# Reading a nanobody interface with ATP11, one substitution at a time

The target is the ATP11 protein from Oligohymenophorea: MKLSLIERESRDNVVDIWMKYHNNRNENVAYAISKKEYQKLTDRVKQSPMFLMPVKKNENDGNHFMMIGQGQEKTFMYTFLEDFKNNQTNAQPYFVLTIFDELLDKKDIALVRGDIINYKIDKNQANMVLNYSLSSYLKDDLYNKFVYNFNHQTHEFSFDDFKSHFKLE

The starting binder is a nanobody (VHH) of 119 residues: EVQLVESGGGLVQPGRSLTLSCAASGFTIFNRHLGWYRQAPGKQRELVAAINIIDTYYADSVKGRFTISRDNAKNSIYLQMNSLRPEDTALYYCARLVSRSDGYTASVWGQGTQVTVSS

In silico complex, binder last:
Amino acid sequence: MKLSLIERESRDNVVDIWMKYHNNRNENVAYAISKKEYQKLTDRVKQSPMFLMPVKKNENDGNHFMMIGQGQEKTFMYTFLEDFKNNQTNAQPYFVLTIFDELLDKKDIALVRGDIINYKIDKNQANMVLNYSLSSYLKDDLYNKFVYNFNHQTHEFSFDDFKSHFKLE
Amino acid sequence: EVQLVESGGGLVQPGRSLTLSCAASGFTIFNRHLGWYRQAPGKQRELVAAINIIDTYYADSVKGRFTISRDNAKNSIYLQMNSLRPEDTALYYCARLVSRSDGYTASVWGQGTQVTVSS
Repeated sequence: MKLSLIERESRDNVVDIWMKYHNNRNENVAYAISKKEYQKLTDRVKQSPMFLMPVKKNENDGNHFMMIGQGQEKTFMYTFLEDFKNNQTNAQPYFVLTIFDELLDKKDIALVRGDIINYKIDKNQANMVLNYSLSSYLKDDLYNKFVYNFNHQTHEFSFDDFKSHFKLE
Repeated sequence: EVQLVESGGGLVQPGRSLTLSCAASGFTIFNRHLGWYRQAPGKQRELVAAINIIDTYYADSVKGRFTISRDNAKNSIYLQMNSLRPEDTALYYCARLVSRSDGYTASVWGQGTQVTVSS
């Protein structure tokens, strides 16, 4: 994507171009956040890099499997939880989120792309993972209960509350 | 062609309820930021409620009475307005929003639907 072409577009048009491009592709999902959201997200990832991520068959179905999400700077890597538990260093990612900040200062926008690896999740599941990842880090209540506690106060992490919130049963 | 079409306005008595609908075409509302504005006679247009995948926003004057929601399958958003008051009388607009660090900016507007709360 050429910076000069994007730079001439309004903020809304940049987001529209980004979303339309990735909506036409089966291997990607996309979003966009403001500079304020970007700063909150990156600060919280630095503070609390690890989080639990359920993957549902659909929004209305309790059937799921678990991934572990690991954020570093502007990247999130998602691995199957059982693979992670068995061999952390060799667990392969199923999904990767990347945050692009090239337009952050000029247009108050950071672009987000999710890449599906080895077809381990479908596009609907990838959109759910993207949505939950952002809301878990950006909504104060969810961050404190399910991300901060997972990293720093494990005894305060309630898996029952987690299951109820994500409608896993 | 990007469009937002509101419906559901009308004349209602104080204390009653009304549901506004906004159908989007030309884009998918999934992962987009949308909201409802209103403009009372002689007043500036104000943001009433907004929704994205992360959170919802409500103006203080409507908190607890109004609920914004969306249905991705119908590519639509809704505003449930309960306990309506005469001061809720306004032309209500659906808008596609851009979240900014200092607030929201509307980029696409609907035509509006009139809500009148009167005895």

The site is mostly helical. One stretch of the target presents Arg11, the acidic pair Asp12 and Asp16, and then Met19 and Asn23. Another runs from Asn124 to Leu138, followed by Lys139 in a loop. Strand residues Ala30, Tyr31 and Ser34 also contribute, as do Lys36 and the loop residue Asp108.

Every structure and outcome here is predicted, and none rests on a binding measurement. Each round makes a substitution in the working design, the best binder so far, and is judged against it. Numbering is sequential along each chain and follows no antibody scheme.

## Round 1: p.Arg32Asn

Binder Arg32, in CDR1, forms a salt bridge with target Asp16 and rests against Met19. With asparagine in its place, predicted affinity falls steeply.

The variant has no reliable pose, so its contacts cannot be read. A short, neutral amide probably lacks both the reach and the charge to engage Asp16.

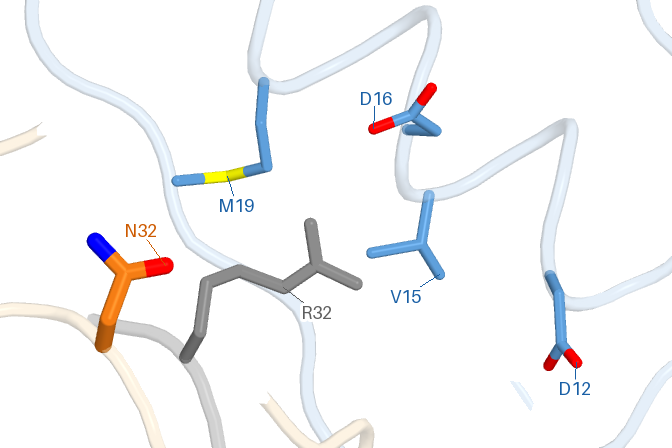
The p.Arg32Asn substitution, with the old side chain in gray, the new one in orange, and target Asp12, Val15, Asp16 and Met19 in blue. Each close-up shows one of several predicted models, with close polar atoms joined by dashes; the discussion ignores those that don't recur across predictions.

## Round 2: p.Arg96Asn

In CDR3, binder Arg96 makes salt bridges to target Asp12 and Asp16. Changing it to asparagine is predicted to be severely damaging.

The binder cannot be placed with confidence. Neighbouring carboxylates concentrate negative charge, and covering them without this positive partner is likely to be costly.

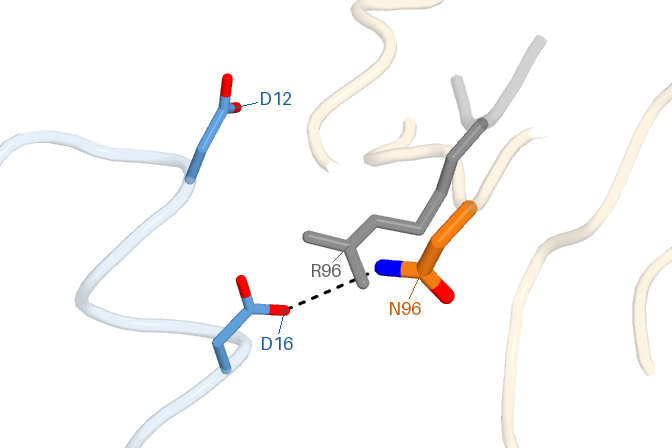
Binder p.Arg96Asn beside target Asp12 and Asp16.

## Round 3: p.Arg100Tyr

Arg100 of CDR3 only grazes target Ser34 and Asp108. Predicted affinity rises when it becomes tyrosine, and the substitution enters the working design.

Tyr100 lies against target Arg11, Asp108 and Ile109. A neutral aromatic ring offers a broad packing surface and can sit beside an arginine without repulsion, which may explain the gain.

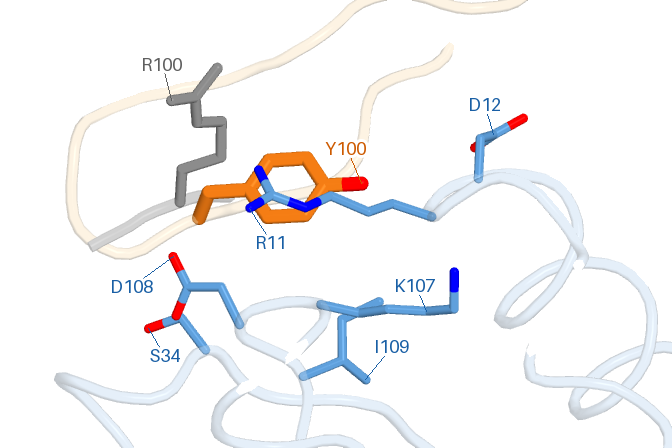
The site of p.Arg100Tyr, including target Arg11, Ser34, Asp108 and Ile109.

## Round 4: p.Tyr100Glu

Glutamate now replaces binder Tyr100, which contacts target Arg11, Asp108 and Ile109. The result is a large decrease in predicted affinity.

No dependable pose emerges. Although glutamate could in principle pair with Arg11, it gives up the ring and brings negative charge near Asp108, and either could be responsible.

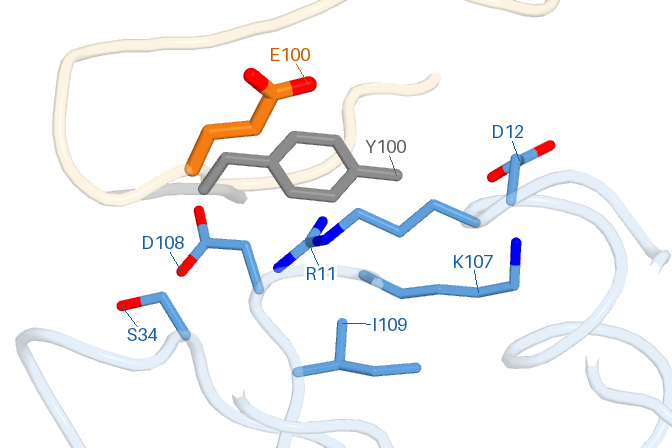
A view of p.Tyr100Glu with target Arg11, Asp108 and Ile109.

## Round 5: p.Asn31Pro

Binder Asn31, in CDR1, touches target Met19 and Tyr31 and hydrogen bonds to Asn127. Proline here is predicted to be very harmful.

The bound arrangement is uncertain. Proline has no side-chain amide and restricts the backbone, so it may both remove hydrogen bonding and distort the loop carrying binder Arg32.

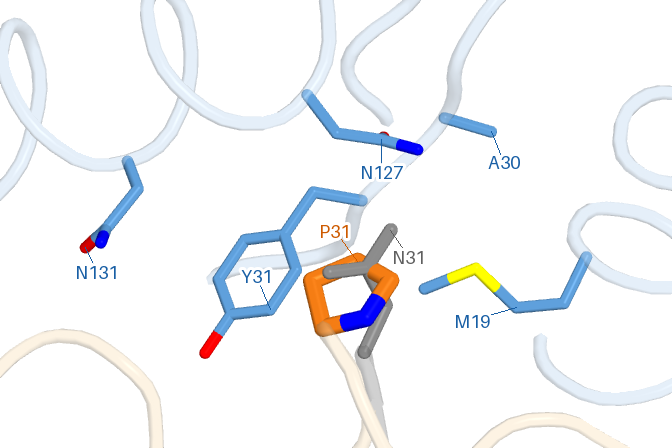
Target Met19, Tyr31 and Asn127 around binder p.Asn31Pro.

## Round 6: p.Leu97Glu

Leu97 in CDR3 has no persistent contact with the target. On its conversion to glutamate, predicted affinity decreases, so leucine stays.

Glu97 forms a salt bridge with target Arg11 but also presses against the like-charged Asp12. Meanwhile, binder Tyr100 loses its packing with Asp108, and binder Ser101 loses backbone-mediated hydrogen bonds with target Lys36 and Asp108. These costs appear to outweigh the new ion pair.

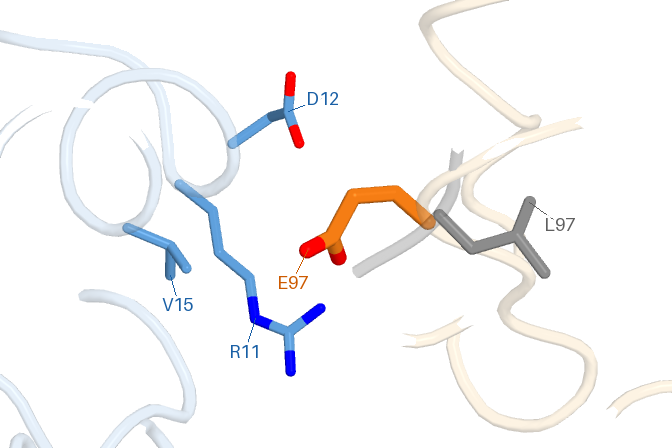
Binder p.Leu97Glu with target Arg11, Asp12 and Val15.

## Round 7: p.Tyr100Asn

Binder Tyr100, still against target Arg11, Asp108 and Ile109, is exchanged for asparagine. Predicted affinity falls sharply.

There is no trustworthy pose to inspect. Since neutral asparagine fares badly just as glutamate does, loss of the large packing surface is a likelier common cause than charge.

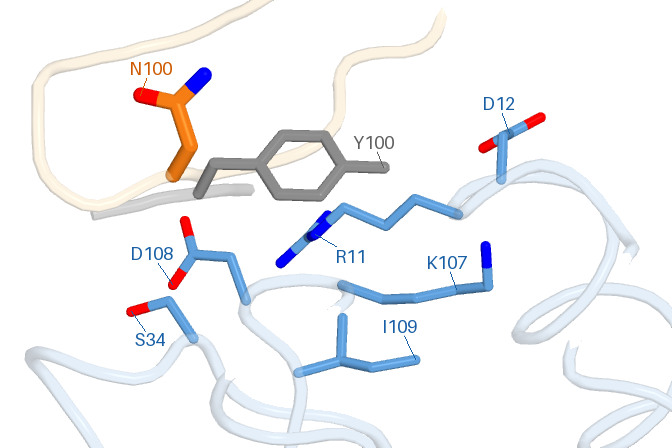
A close-up of p.Tyr100Asn near target Arg11, Asp108 and Ile109.

## Round 8: p.Tyr57Asp

Tyr57 belongs to CDR2 and makes no lasting target contact. Aspartate at this position is predicted to be advantageous and is carried forward.

Asp57 makes no lasting contact either, so the contacts do not explain the improvement.

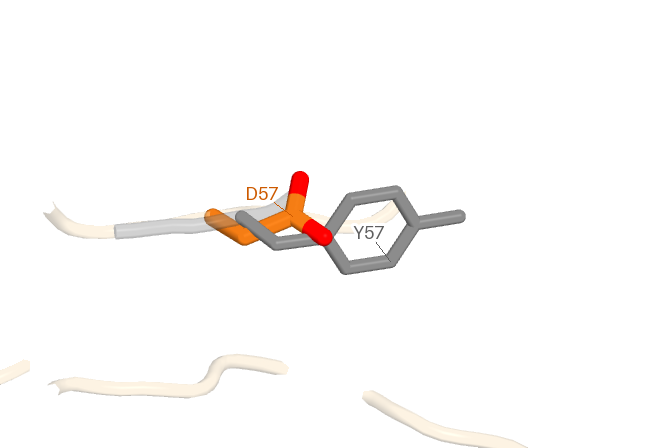
Binder p.Tyr57Asp, with no target residue near enough to be drawn.

## Round 9: p.Asn31Ser

In the current working design, binder Asn31 touches target Met19 and hydrogen bonds to Asn23 and the backbone of Ala30. Shortening it to serine is predicted to be highly damaging.

Ser31 rests against Met19 and Tyr31 without those hydrogen bonds. Other contacts rearrange: binder Arg32 moves from target Met19 to Val15, binder His33 loses its hold on Tyr31, and binder Val98 and Ser99 pick up Arg11. Serine is probably too short to reproduce the amide's bonding.

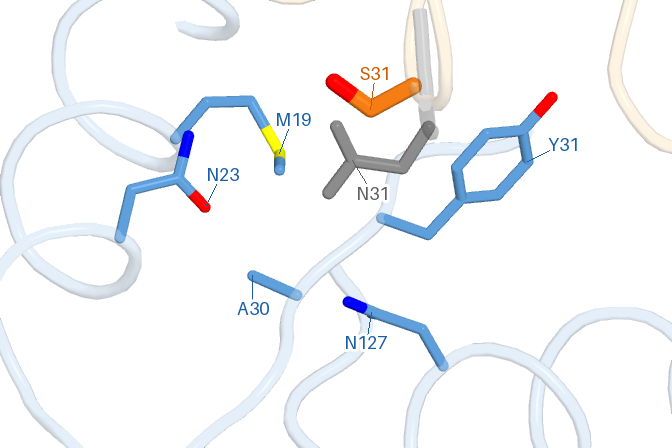
The p.Asn31Ser substitution among target Met19, Asn23, Ala30 and Tyr31.

## Round 10: p.Phe30Arg

Phe30 of CDR1, which leans on target Asn127, becomes arginine. Predicted affinity increases, and Arg30 joins Tyr100 and Asp57 in the working design.

Arg30 keeps the Asn127 contact, and the differences lie elsewhere. Binder Thr28 meets target Asn23, binder Val98 and Ser99 engage Arg11, and binder Asp102 is no longer close to the like-charged Asp108. Packing is lost between binder Asn31 and Met19 and between binder Tyr100 and Ile109. The benefit may come from this wider resettling, since Arg30 itself forms no salt bridge.

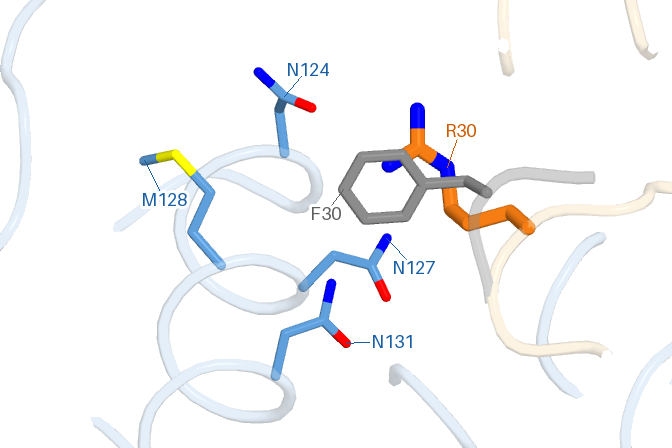
Binder p.Phe30Arg beside target Asn124, Asn127, Met128 and Asn131.

## Round 11: p.Arg32Asn

Binder Arg32 now pairs with both target Asp12 and Asp16 while resting on Met19. In this background, asparagine is predicted to be very harmful.

As in round 1, no convincing pose results. The agreement suggests that the need for Arg32 persists despite the changes elsewhere.

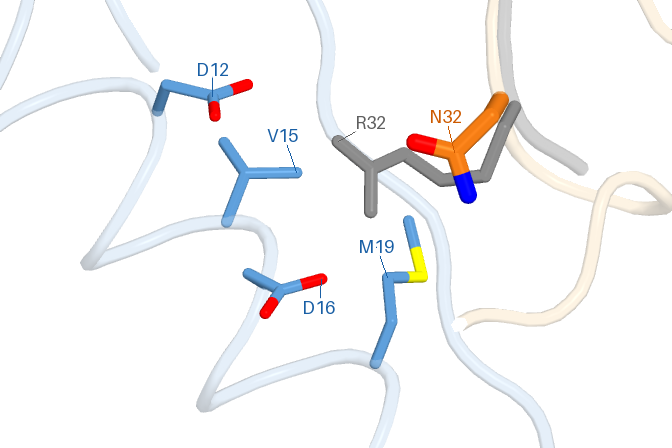
The p.Arg32Asn variant laid onto the earlier design's pose, with target Asp12, Val15, Asp16 and Met19.

## Round 12: p.Gly26Gln

The backbone of Gly26, in CDR1, hydrogen bonds to target Lys20. Glutamine is predicted to be tolerated, with essentially no change, and the working design keeps glycine.

Gln26 has no stable target contact. The Lys20 bond therefore seems to contribute little, as is common where water can readily take a partner's place.

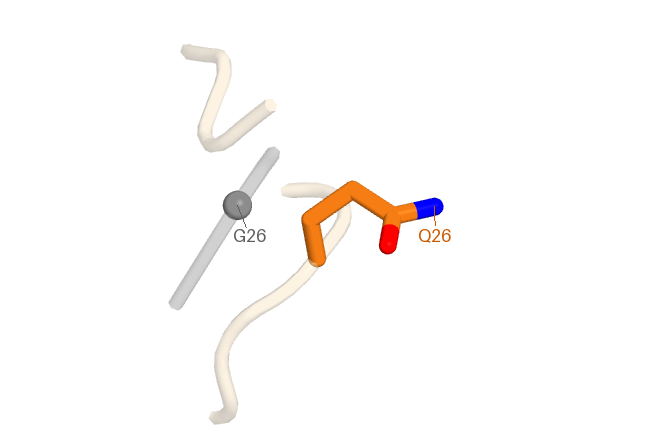
A view of p.Gly26Gln, with no target residue within drawing range.

## Round 13: p.Asn31Thr

Binder Asn31 at this point lies against target Tyr31 and hydrogen bonds to Asn127 and the Ala30 backbone. With threonine, predicted affinity decreases greatly.

Thr31 retains only the Tyr31 packing. Binder Thr28 and Ile54 also lose contact with target Asn23 and Ser135, respectively, and binder Asp55 loses its salt bridge to Lys139. Taken with proline and serine, this points to the asparagine amide as a likely anchor for the loop.

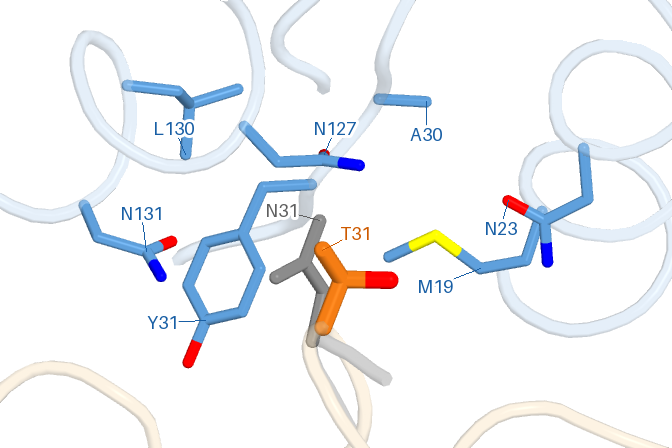
Target Ala30, Tyr31 and Asn127 around binder p.Asn31Thr.

## Round 14: p.Tyr100Arg

Binder Tyr100, whose packing is now confined to target Arg11, reverts to the original arginine. Predicted affinity falls.

Arg100 puts positive charge near Arg11, and packing is lost between binder Thr28 and target Asn23 and between binder Ser101 and target Lys36. Repulsion in place of ring packing is a plausible cause, consistent with round 3.

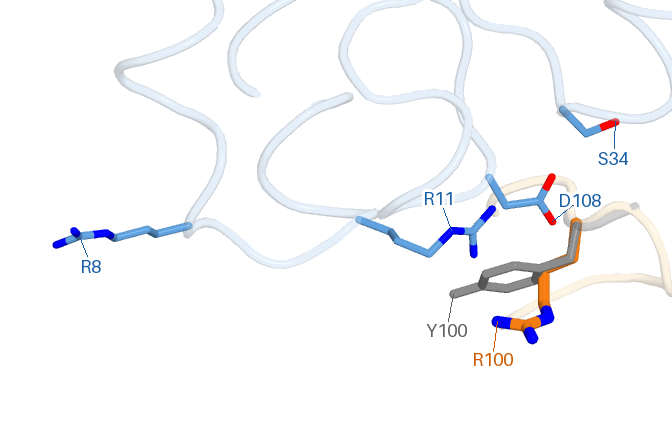
Binder p.Tyr100Arg with target Arg8, Arg11, Ser34 and Asp108.

## Round 15: p.Tyr100Met

Methionine takes the place of binder Tyr100 against target Arg11. The exchange is predicted to be harmful, and tyrosine remains.

Met100 still contacts Arg11, but binder Ser101 no longer nestles against target Lys36. Long side chains at position 100 seem to cost less than shorter polar ones, perhaps because they supply part of the surface that a flat, rigid ring provides.

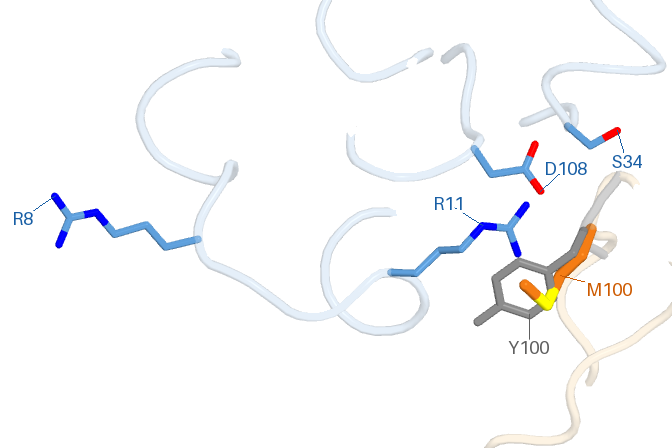
The p.Tyr100Met substitution near target Arg8, Arg11, Ser34 and Asp108.

## Round 16: p.Ser107Tyr

Ser107 in CDR3 sits against target Asp12 and hydrogen bonds to it. Introducing tyrosine is predicted to be severely damaging.

The variant's position on the target is unresolved. The ring is probably too bulky for the space and may disturb the salt bridges around Asp12.

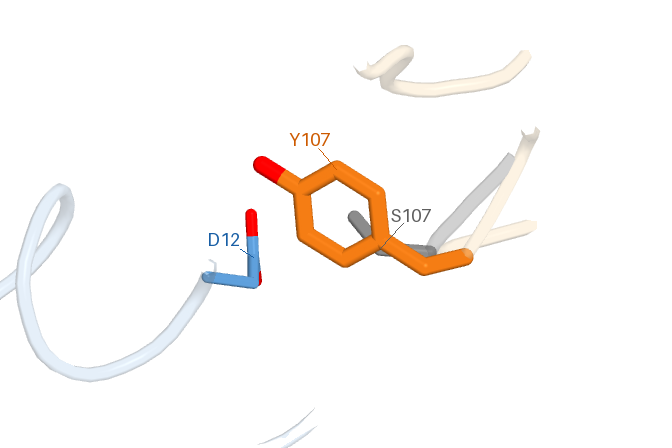
The p.Ser107Tyr variant laid onto the earlier design's pose, with target Asp12.

## What the target asks of a binder

The best design comes from round 10 and carries p.Phe30Arg, p.Tyr57Asp and p.Arg100Tyr. Its predicted affinity is far above that of the start, although the modelled interface is only moderately confident.

Its sequence is: EVQLVESGGGLVQPGRSLTLSCAASGFTIRNRHLGWYRQAPGKQRELVAAINIIDTDYADSVKGRFTISRDNAKNSIYLQMNSLRPEDTALYYCARLVSYSDGYTASVWGQGTQVTVSS

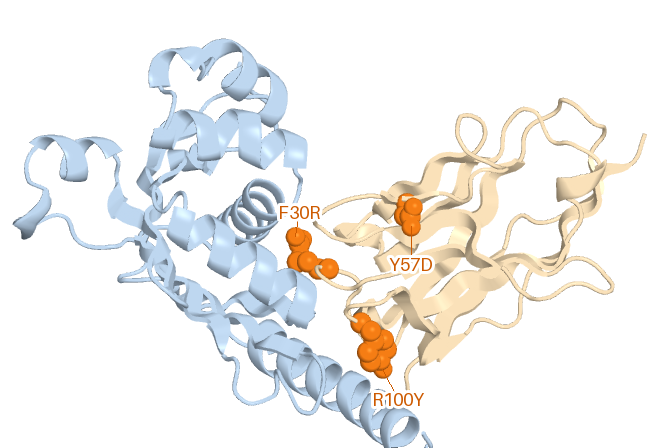
The whole final complex, with the target in pale blue, the binder in pale orange and side chains that differ from the start as orange spheres.

The predictions favor long, positive side chains facing target Asp12 and Asp16, supplied by binder Arg32 and Arg96, with a small hydrogen-bonding serine at binder position 107. At binder position 31 they favor asparagine, whose amide reaches the target backbone at Ala30, over proline, serine or threonine. At binder position 100, a neutral aromatic ring against target Arg11 is the best of the options tried.

Binder Arg30 and Asp57 are also preferred, for reasons their own contacts leave unclear, while position 26 accepts glutamine. In the model, binder Ile53 and Ile54 cover the target surface around Leu134 and Leu138, Asp55 pairs with target Lys139, and Ser101 bonds to target Lys36 and Asp108, but no substitution tests these positions.

The predictions argue against removing the arginines at the acidic pair, adding bulk at position 107, or placing a shorter polar residue at position 100. They also call for care with charge near target Arg11 and Asp12, where a side chain attracted to one can be repelled by the other.